Substitutions in a minibinder against an SseB N-terminal domain protein

The target, an SseB protein N-terminal domain-containing protein from Frankiaceae: MERELLTPSGQGDRGDADETLRAALVSRDEPAVAAALAGARVFVAIEARLVETDGDTGAEKTSEMVLVTLRVPSGATAIPAFSSVEALARWRRAARPVPVPGRLLGAEAVRAGHRAIVLDIAGPVMATIDGDLLRQLAAA

The starting binder, a minibinder of 74 residues: DDYDDLFNIEEIKLAKITVEYNGKILTFLFTTEEEDGETEYRFLGILVRYADEDEYIEFIFAQTPEEALELVNQ

Folding the sequences together gives this model.
């Protein structure tokens, strides 16, 4: 029942960063960030782009959704994630903040073959979770 | 910082199927990939919102639609 209160699910989720995750980010300790991420709610960037509208109402009739990802010059990919709605907005204001459990994000990153999760790429404190930390997150 | 100058932004096109379930709108999302003139689909997860609201409650990454539904029902 408490998970279905009038406020967003979780601890009154208004899009603020998970407190343990925020503290880990400030410490710049990537193992601590990965550990906190396993129990945190974060945000991913999913955008809806209009492909066709209903001419009568202007309502969206056909839409295309995209998942935003990152590619480095080497060809490897990463999935961007955000500790807060504000952190996402700093980077892509048009992206809708979509909350996701951090451990599920880790499992998806590994399954999709991403090299890393890049948390808060637009700041204020960015973290990169890769290698063994990413695999550990995915197994949590 | 260092990484934001090194990244190119890419977008993965998603296919979707939307249903109503117990006052919620569930949007099942699949990544799409074009290969040799054919579209390949991989299940990504379920985007969840209340039917009378515009904000998403949660996105549940999962390997299968069945697994995603189990997580929604918790």
């Amino acid at each position: 029942m408490e998970r279905e209160l009038l406020t967003p699910s979780g601890q009154g989720d208004r899009g603020d960063a998970d407190e343990t995750l925020r503290a880990a980010l400030v410490s710049r300790d990537e193992p601590a960030v990965a550990a906190a991420l396993a129990g945190a709610r974060v945000f991913v960037a999913i955008e809806a782009r209009l492909v066709e509208t209903d001419g009568d109402t202007g309502a969206e009739k056909t839409s295309e959704m995209v998942l935003v990802t990152l590619r480095v010059p080497s060809g490897a990919t990463a999935i961007p994630a955000f500790s807060s709605v504000e952190a996402l907005a700093r980077w892509r204001r048009a992206a809708r903040p979509v909350p996701v459990p951090g451990r599920l994000l880790g499992a998806e990153a590994v399954r999709a073959g991403h090299r890393a999760i890049v948390l808060d790429i637009a700041g204020p404190v960015m973290a990169t979770i890769d290698g063994d930390l990413l695999r550990q997150l995915a197994a949590a | 910082d260092d990484y934001d100058d090194l990244f190119n932004i890419e977008e993965i096109k998603l296919a979707k199927i939307t249903v109503e379930y117990n006052g919620k709108i569930l949007t099942f999302l699949f990544t799409t990939e074009e290969e040799d003139g054919e579209t390949e689909y991989r299940f990504l997860g379920i985007l969840v919102r209340y039917a009378d609201e515009d904000e998403y409650i949660e996105f549940i990454f999962a390997q299968t639609p069945e697994e995603a539904l189990e997580l929604v029902n918790q």

The site is built largely from target strands. The binder's first strand pairs with the target's backbone from M65 to R71, and its fourth strand pairs at target P99. Nearby, a target helix presents L104, L105, E108 and R111. All structures here are computed models, and the binding outcomes are predictions drawn from them, not measurements.

Round 1. Changing L to M at position 14 and F to Q at position 43 is predicted to diminish binding sharply. Binder L14 rests against target M65, V66 and L67, while F43 has a backbone hydrogen bond with target R111. The variant cannot be placed reliably on the target, and the two effects cannot be separated.

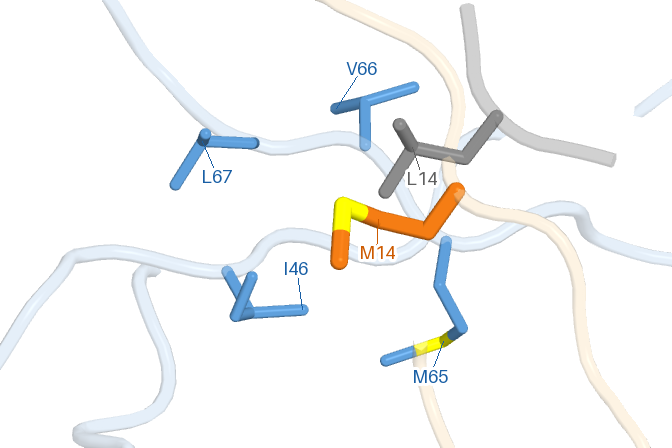
L to M at binder position 14, with the old side chain gray, the new one orange, and target I46, M65, V66 and L67 blue. Throughout, dashed lines are the polar contacts of just the one model drawn; the description keeps to bonds found in a majority of the models.

Round 2. E to Y at position 11, with F to Y at position 61, is predicted to be very damaging. Binder E11 forms salt bridges with target R49 and R92, and F61 lies against target V44, V100, L104, L105 and E108. No dependable complex emerges. Losing the charge could be responsible, as could adding a hydroxyl to a mostly nonpolar patch.

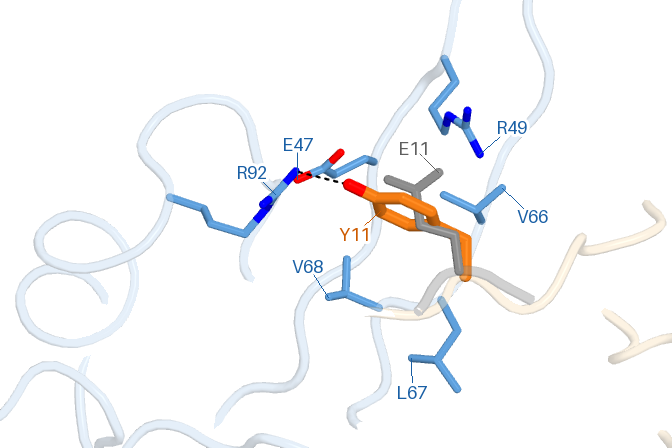
E to Y at binder position 11, near target E47, R49, V66 and R92.

Round 3. A large drop in binding is predicted for I to E at position 12 plus L to Q at position 44. Binder I12 contacts target T69, and L44 contacts target E108. Both substitutions put polar groups where hydrocarbon sits against the target, which may explain why the model finds no convincing fit.

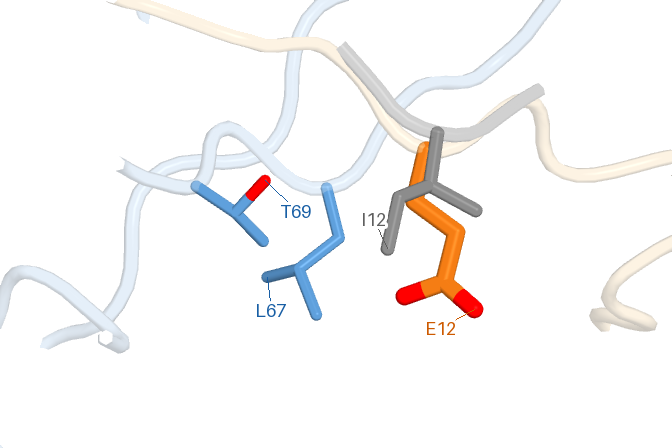
I to E at binder position 12, beside target L67 and T69.

Round 4. I to G at position 57 is predicted to diminish binding. Either residue only grazes target P99, but elsewhere binder L47 leaves target V98, F61 leaves target V44, and D54 loses its backbone hydrogen bond with target R96. Flexible glycine may loosen the strand, though the local contacts offer no explanation.

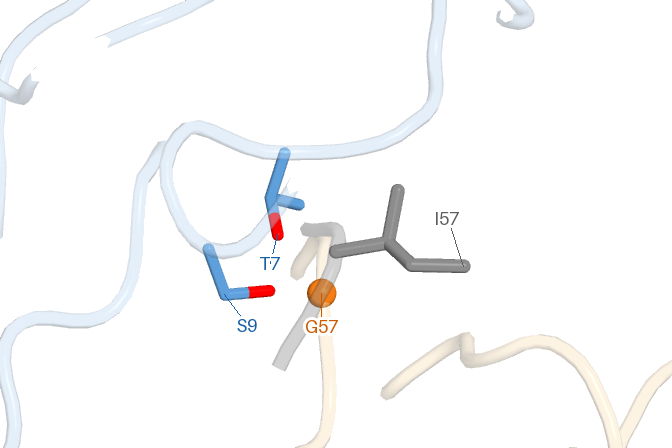
I to G at binder position 57, near target T7 and S9.

Round 5. Q to E at position 63 is predicted to boost binding. The glutamine of this binder loop hardly reaches target R111, whereas the glutamate lies against it. Binder R42 also gains target A112, while L47 loses target V98. No salt bridge appears at position 63, so closer packing is the more cautious explanation. This variant becomes the best design so far.

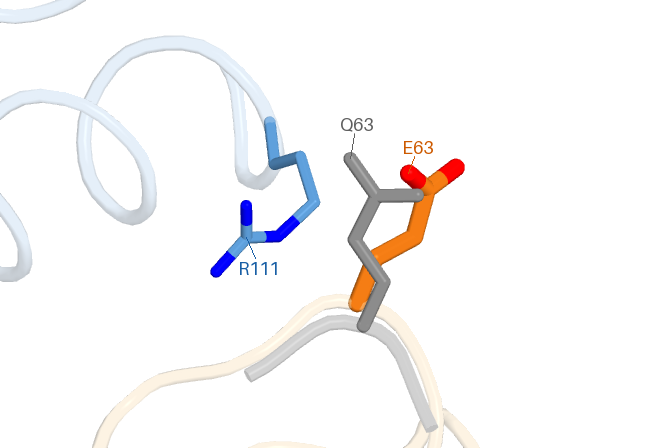
Q to E at binder position 63, beside target R111.

Round 6. Replacing K with V at position 16 is predicted to be highly damaging. Binder K16 hydrogen-bonds to target S63 and rests on M65; valine touches both but cannot make that side-chain bond. Binder L44 also loses target L67 and F61 loses target V44, although L47 regains target V98. These shifts hardly account for so large a drop.

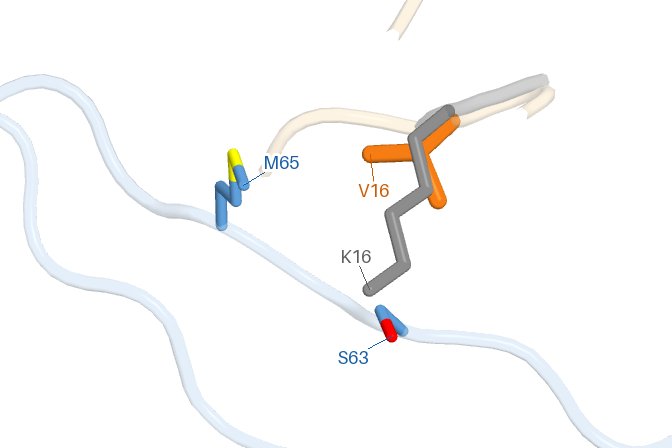
K to V at binder position 16, beside target S63 and M65.

Round 7. The substitution R to K at position 42 is predicted to diminish binding. Binder R42 forms a salt bridge with target E108 and contacts A112, despite the like charge of target R111 nearby. Lysine loses the bridge and only brushes R111 and A112. Arginine's longer reach and broader charged group probably matter here.

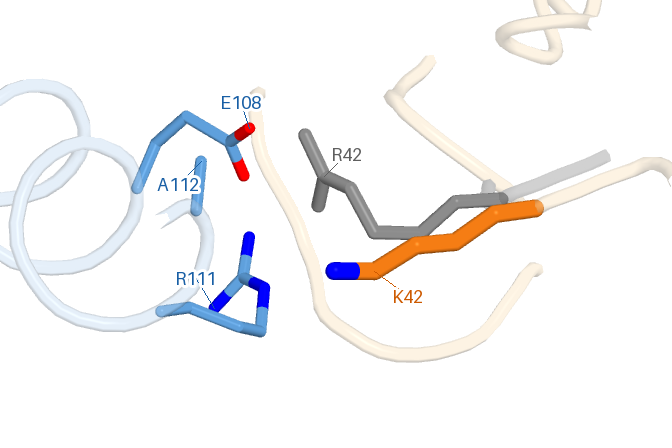
R to K at binder position 42, near target E108, R111 and A112.

Round 8. L to V at position 14, together with L to V at position 71, is predicted to diminish binding greatly. Binder L14 covers target M65 to L67, and L71, in the binder's second helix, meets target L104. Shorter valines might fall short at either spot, but the modelled complex is too uncertain to tell.

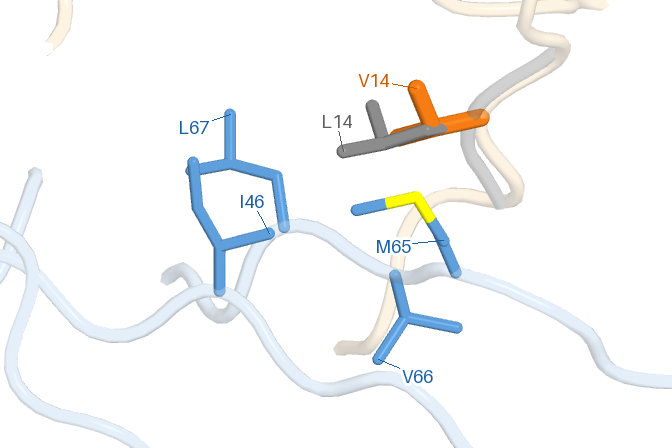
L to V at binder position 14, among target I46, M65, V66 and L67.

Round 9. The pair L to H at position 14 and Q to W at position 74 is predicted to be severely damaging, and yields no trustworthy placement. Binder Q74 scarcely contacts target R3, whereas L14 sits on a nonpolar surface. The polar histidine ring is therefore the likelier cause, although tryptophan cannot be excluded.

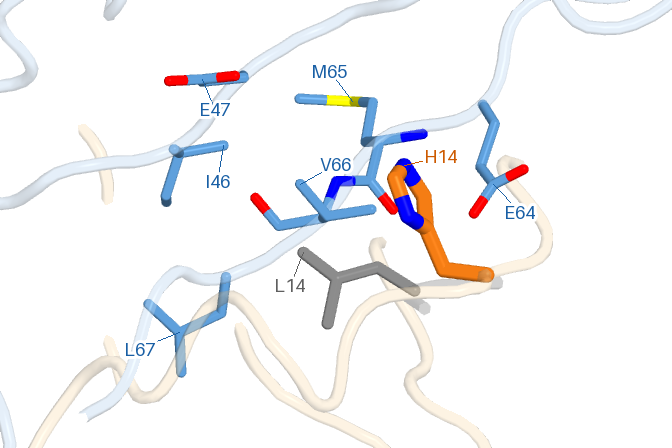
L to H at binder position 14, laid onto the earlier design's pose, near target I46, M65, V66 and L67.

Round 10. With F to L at position 7, binding is predicted to diminish. Binder F7 spans target L70, V72, V118 and I121, but leucine reaches only L70 and V72. Binder Y3 picks up target V72 and V118, and binder L6 picks up target P73, apparently without making up for the ring. This hydrophobic patch seems to need a broad side chain.

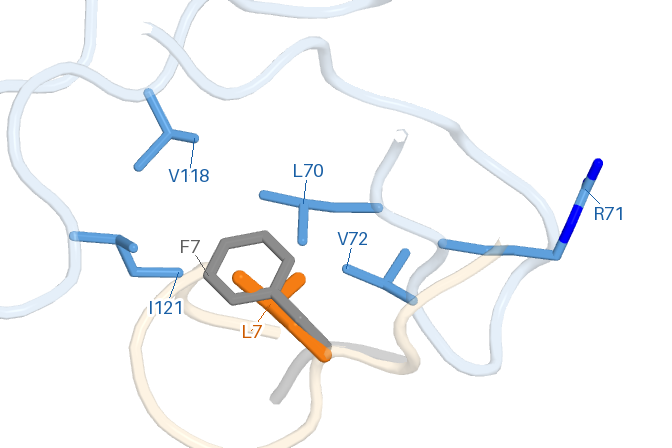
F to L at binder position 7, among target L70, V72, V118 and I121.

Round 11. Combining E to Y at position 10 with I to V at position 57 is predicted to be very damaging. Binder E10 lies along target R71 and forms a salt bridge with it, while I57 only skims target V98 and P99. No reliable complex is obtained. The missing charge is the natural suspect, but it is not tested alone.

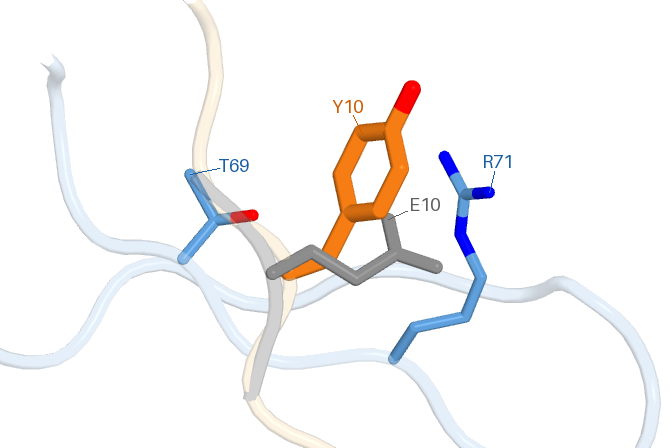
E to Y at binder position 10, beside target T69 and R71.

Round 12. On its own, I to Y at position 12 is predicted to diminish binding steeply. The backbone hydrogen bond to target L67 survives, but tyrosine loses isoleucine's packing on target T69, and binder L44 parts from target L67. A large ring appears to fit this space poorly, even with the backbone pairing in place.

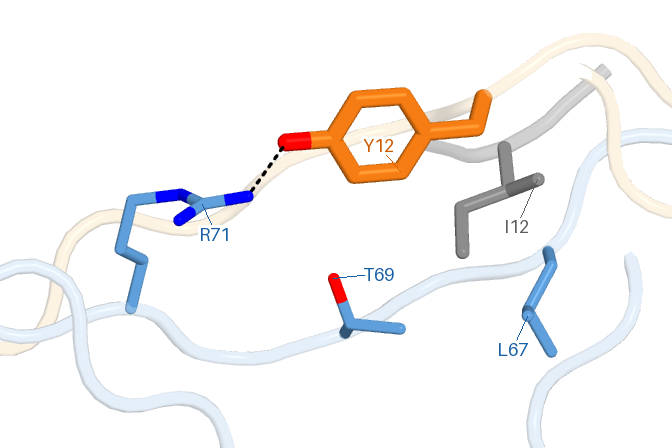
I to Y at binder position 12, near target L67, T69 and R71.

Round 13. L to F at position 14 is predicted to be strongly damaging, leaving no credible bound arrangement. Here the effect belongs to position 14 alone. Phenylalanine is hydrophobic too, so the surface at target M65, V66 and L67 probably selects for leucine's size and shape, which also fits the earlier variants at this position.

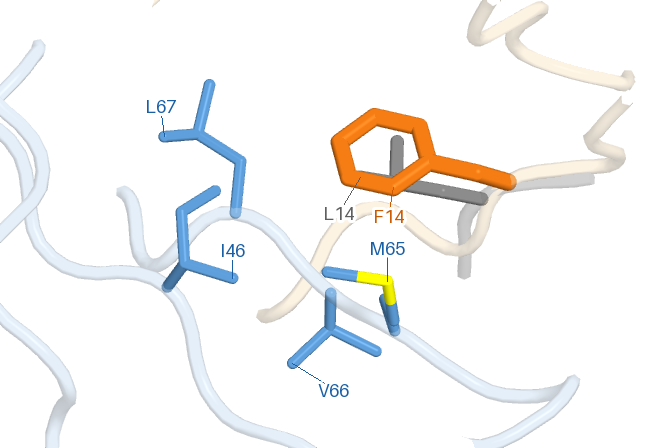
L to F at binder position 14, among target I46, M65, V66 and L67.

Round 14. Predicted binding diminishes dramatically with L to A at position 44. In the best design so far, binder L44 reaches both target L67 and E108, linking the paired strand to the helix. With alanine, the binder has no well-defined position on the target. A methyl group is presumably too small to fill that gap.

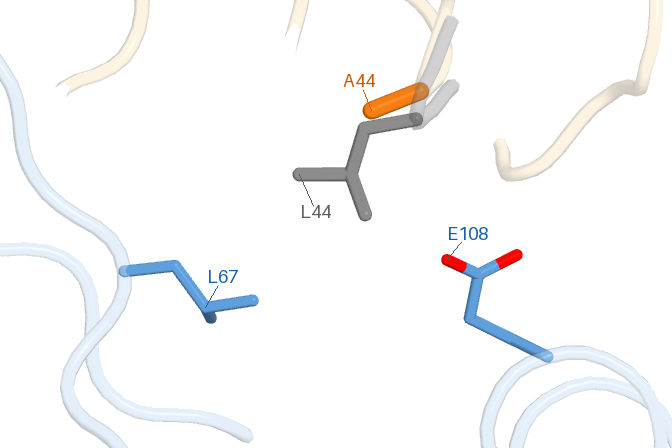
L to A at binder position 44, near target L67 and E108.

Round 15. E to D at position 33 and E to M at position 58 are together predicted to be advantageous. Binder position 33 makes no lasting target contact either way. At binder position 58, a salt bridge with target R3 gives way to packing on target P99, V100 and P101. Flexible, nonpolar methionine suits that surface and plausibly supplies the gain, though it is not isolated. Both substitutions are carried forward.

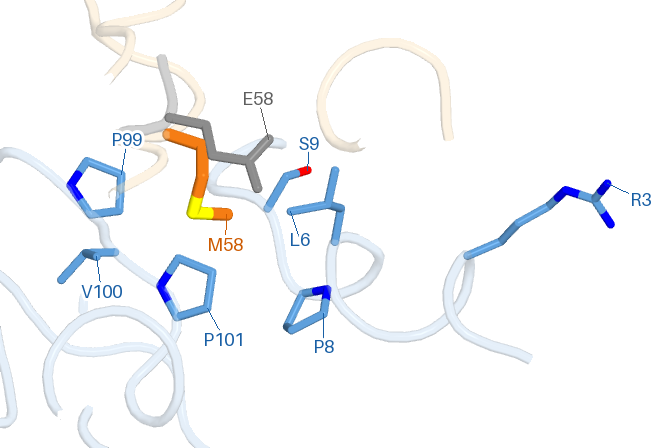
E to M at binder position 58, near target R3, P99, V100 and P101.

Round 16. E to P at position 63 is predicted to be tolerated, with binding about unchanged. Proline rests against target R111 as glutamate does, and binder M58 gains target L6. This suggests that contact with R111 matters more than negative charge. The best design so far keeps its glutamate.

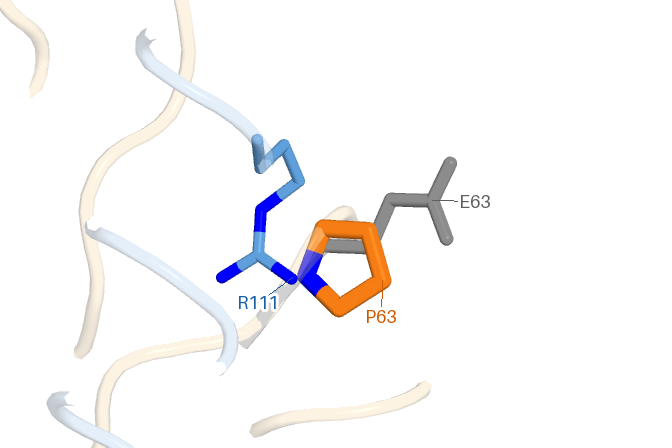
E to P at binder position 63, beside target R111.

Round 17. Changing I to N at position 12 and K to L at position 16 is predicted to diminish binding. Binder N12 adds hydrogen bonds to target T69 and the L67 backbone, but loses isoleucine's packing on both residues. Binder L16 stays on target M65 without the hydrogen bond to target S63. Either loss could outweigh the new polar contacts.

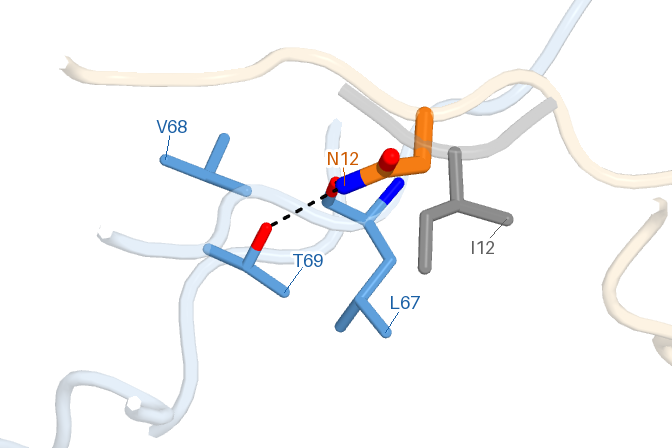
I to N at binder position 12, beside target L67, V68 and T69.

Round 18. F to L at position 59 is predicted to boost binding. Leucine keeps the backbone hydrogen bond with target P99 and the contact with V98, while exchanging target I46 for V100. Binder E11 regains its salt bridge with target R92 and M58 gains target L6, though K16 leaves target M65. The smaller side chain may let the strand settle more snugly. This is now the best design so far.

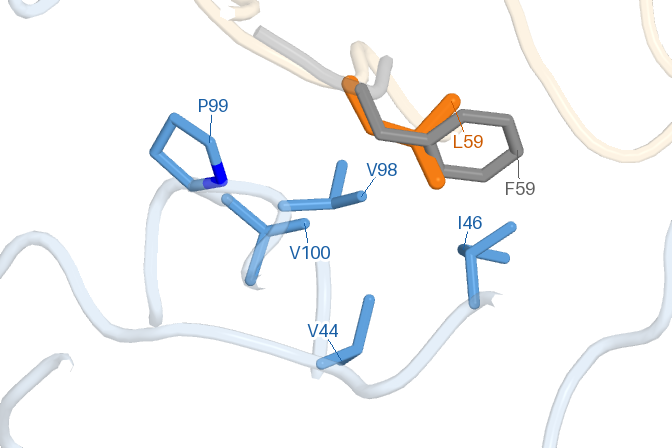
F to L at binder position 59, among target I46, V98, P99 and V100.

Round 19. I to G at position 57, in this updated binder, is predicted to be tolerated, with little change in binding. Isoleucine's contact with target P8 disappears, and binder D54 and Y56 lose target R96. Meanwhile binder K16 and L29 gain target M65, and Y56 gains target V85, perhaps compensating. Compared with round 4, the cost of glycine seems to depend on its surroundings. Isoleucine stays.

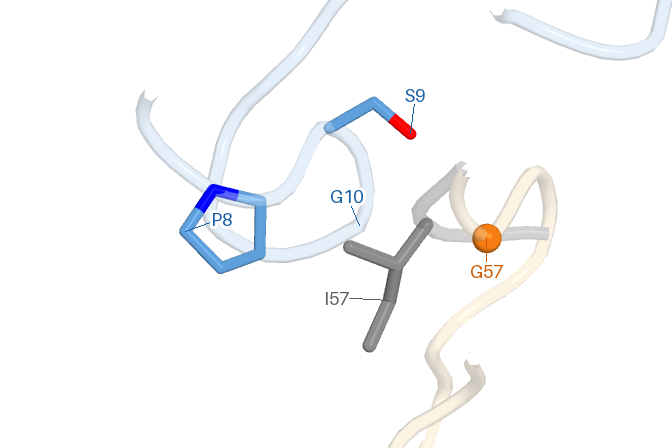
I to G at binder position 57, near target P8, S9 and G10.

The best design overall comes from round 18 and carries E to D at position 33, E to M at position 58, F to L at position 59 and Q to E at position 63. It has a confidently modelled interface and is predicted to bind far better than the starting binder.

Its sequence is: DDYDDLFNIEEIKLAKITVEYNGKILTFLFTTDEEDGETEYRFLGILVRYADEDEYIMLIFAETPEEALELVNQ

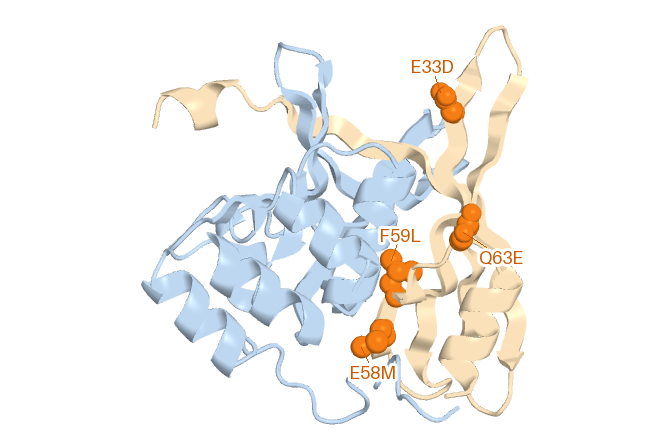
The final complex, with the target pale blue, the binder pale orange, and side chains that differ from the start as orange spheres.

For this target, the predictions favor backbone pairing along target M65 to R71 and at P99, supported by closely fitted hydrophobic side chains. The clearest binder preferences are F7 on the patch around target L70, V72 and I121, I12 against target T69, L14 over target M65 to L67, and L44 beside target E108. On the binder's fourth strand, they favor leucine at position 59 against target V98 and V100, and probably methionine at position 58 near target P101. Binder F61 remains against target L104 and L105, though it is never changed alone.

Among polar residues, the predictions favor binder R42 paired with target E108, and lysine over valine at position 16. Binder E10 and E11, facing target R71, R49 and R92, look worth keeping on less direct evidence. Binder position 63 accepts glutamate or proline against target R111. The changes to avoid are aromatic rings at binder positions 12 and 14, smaller side chains at positions 7 and 44, and probably polar replacements at positions 12, 14 and 44.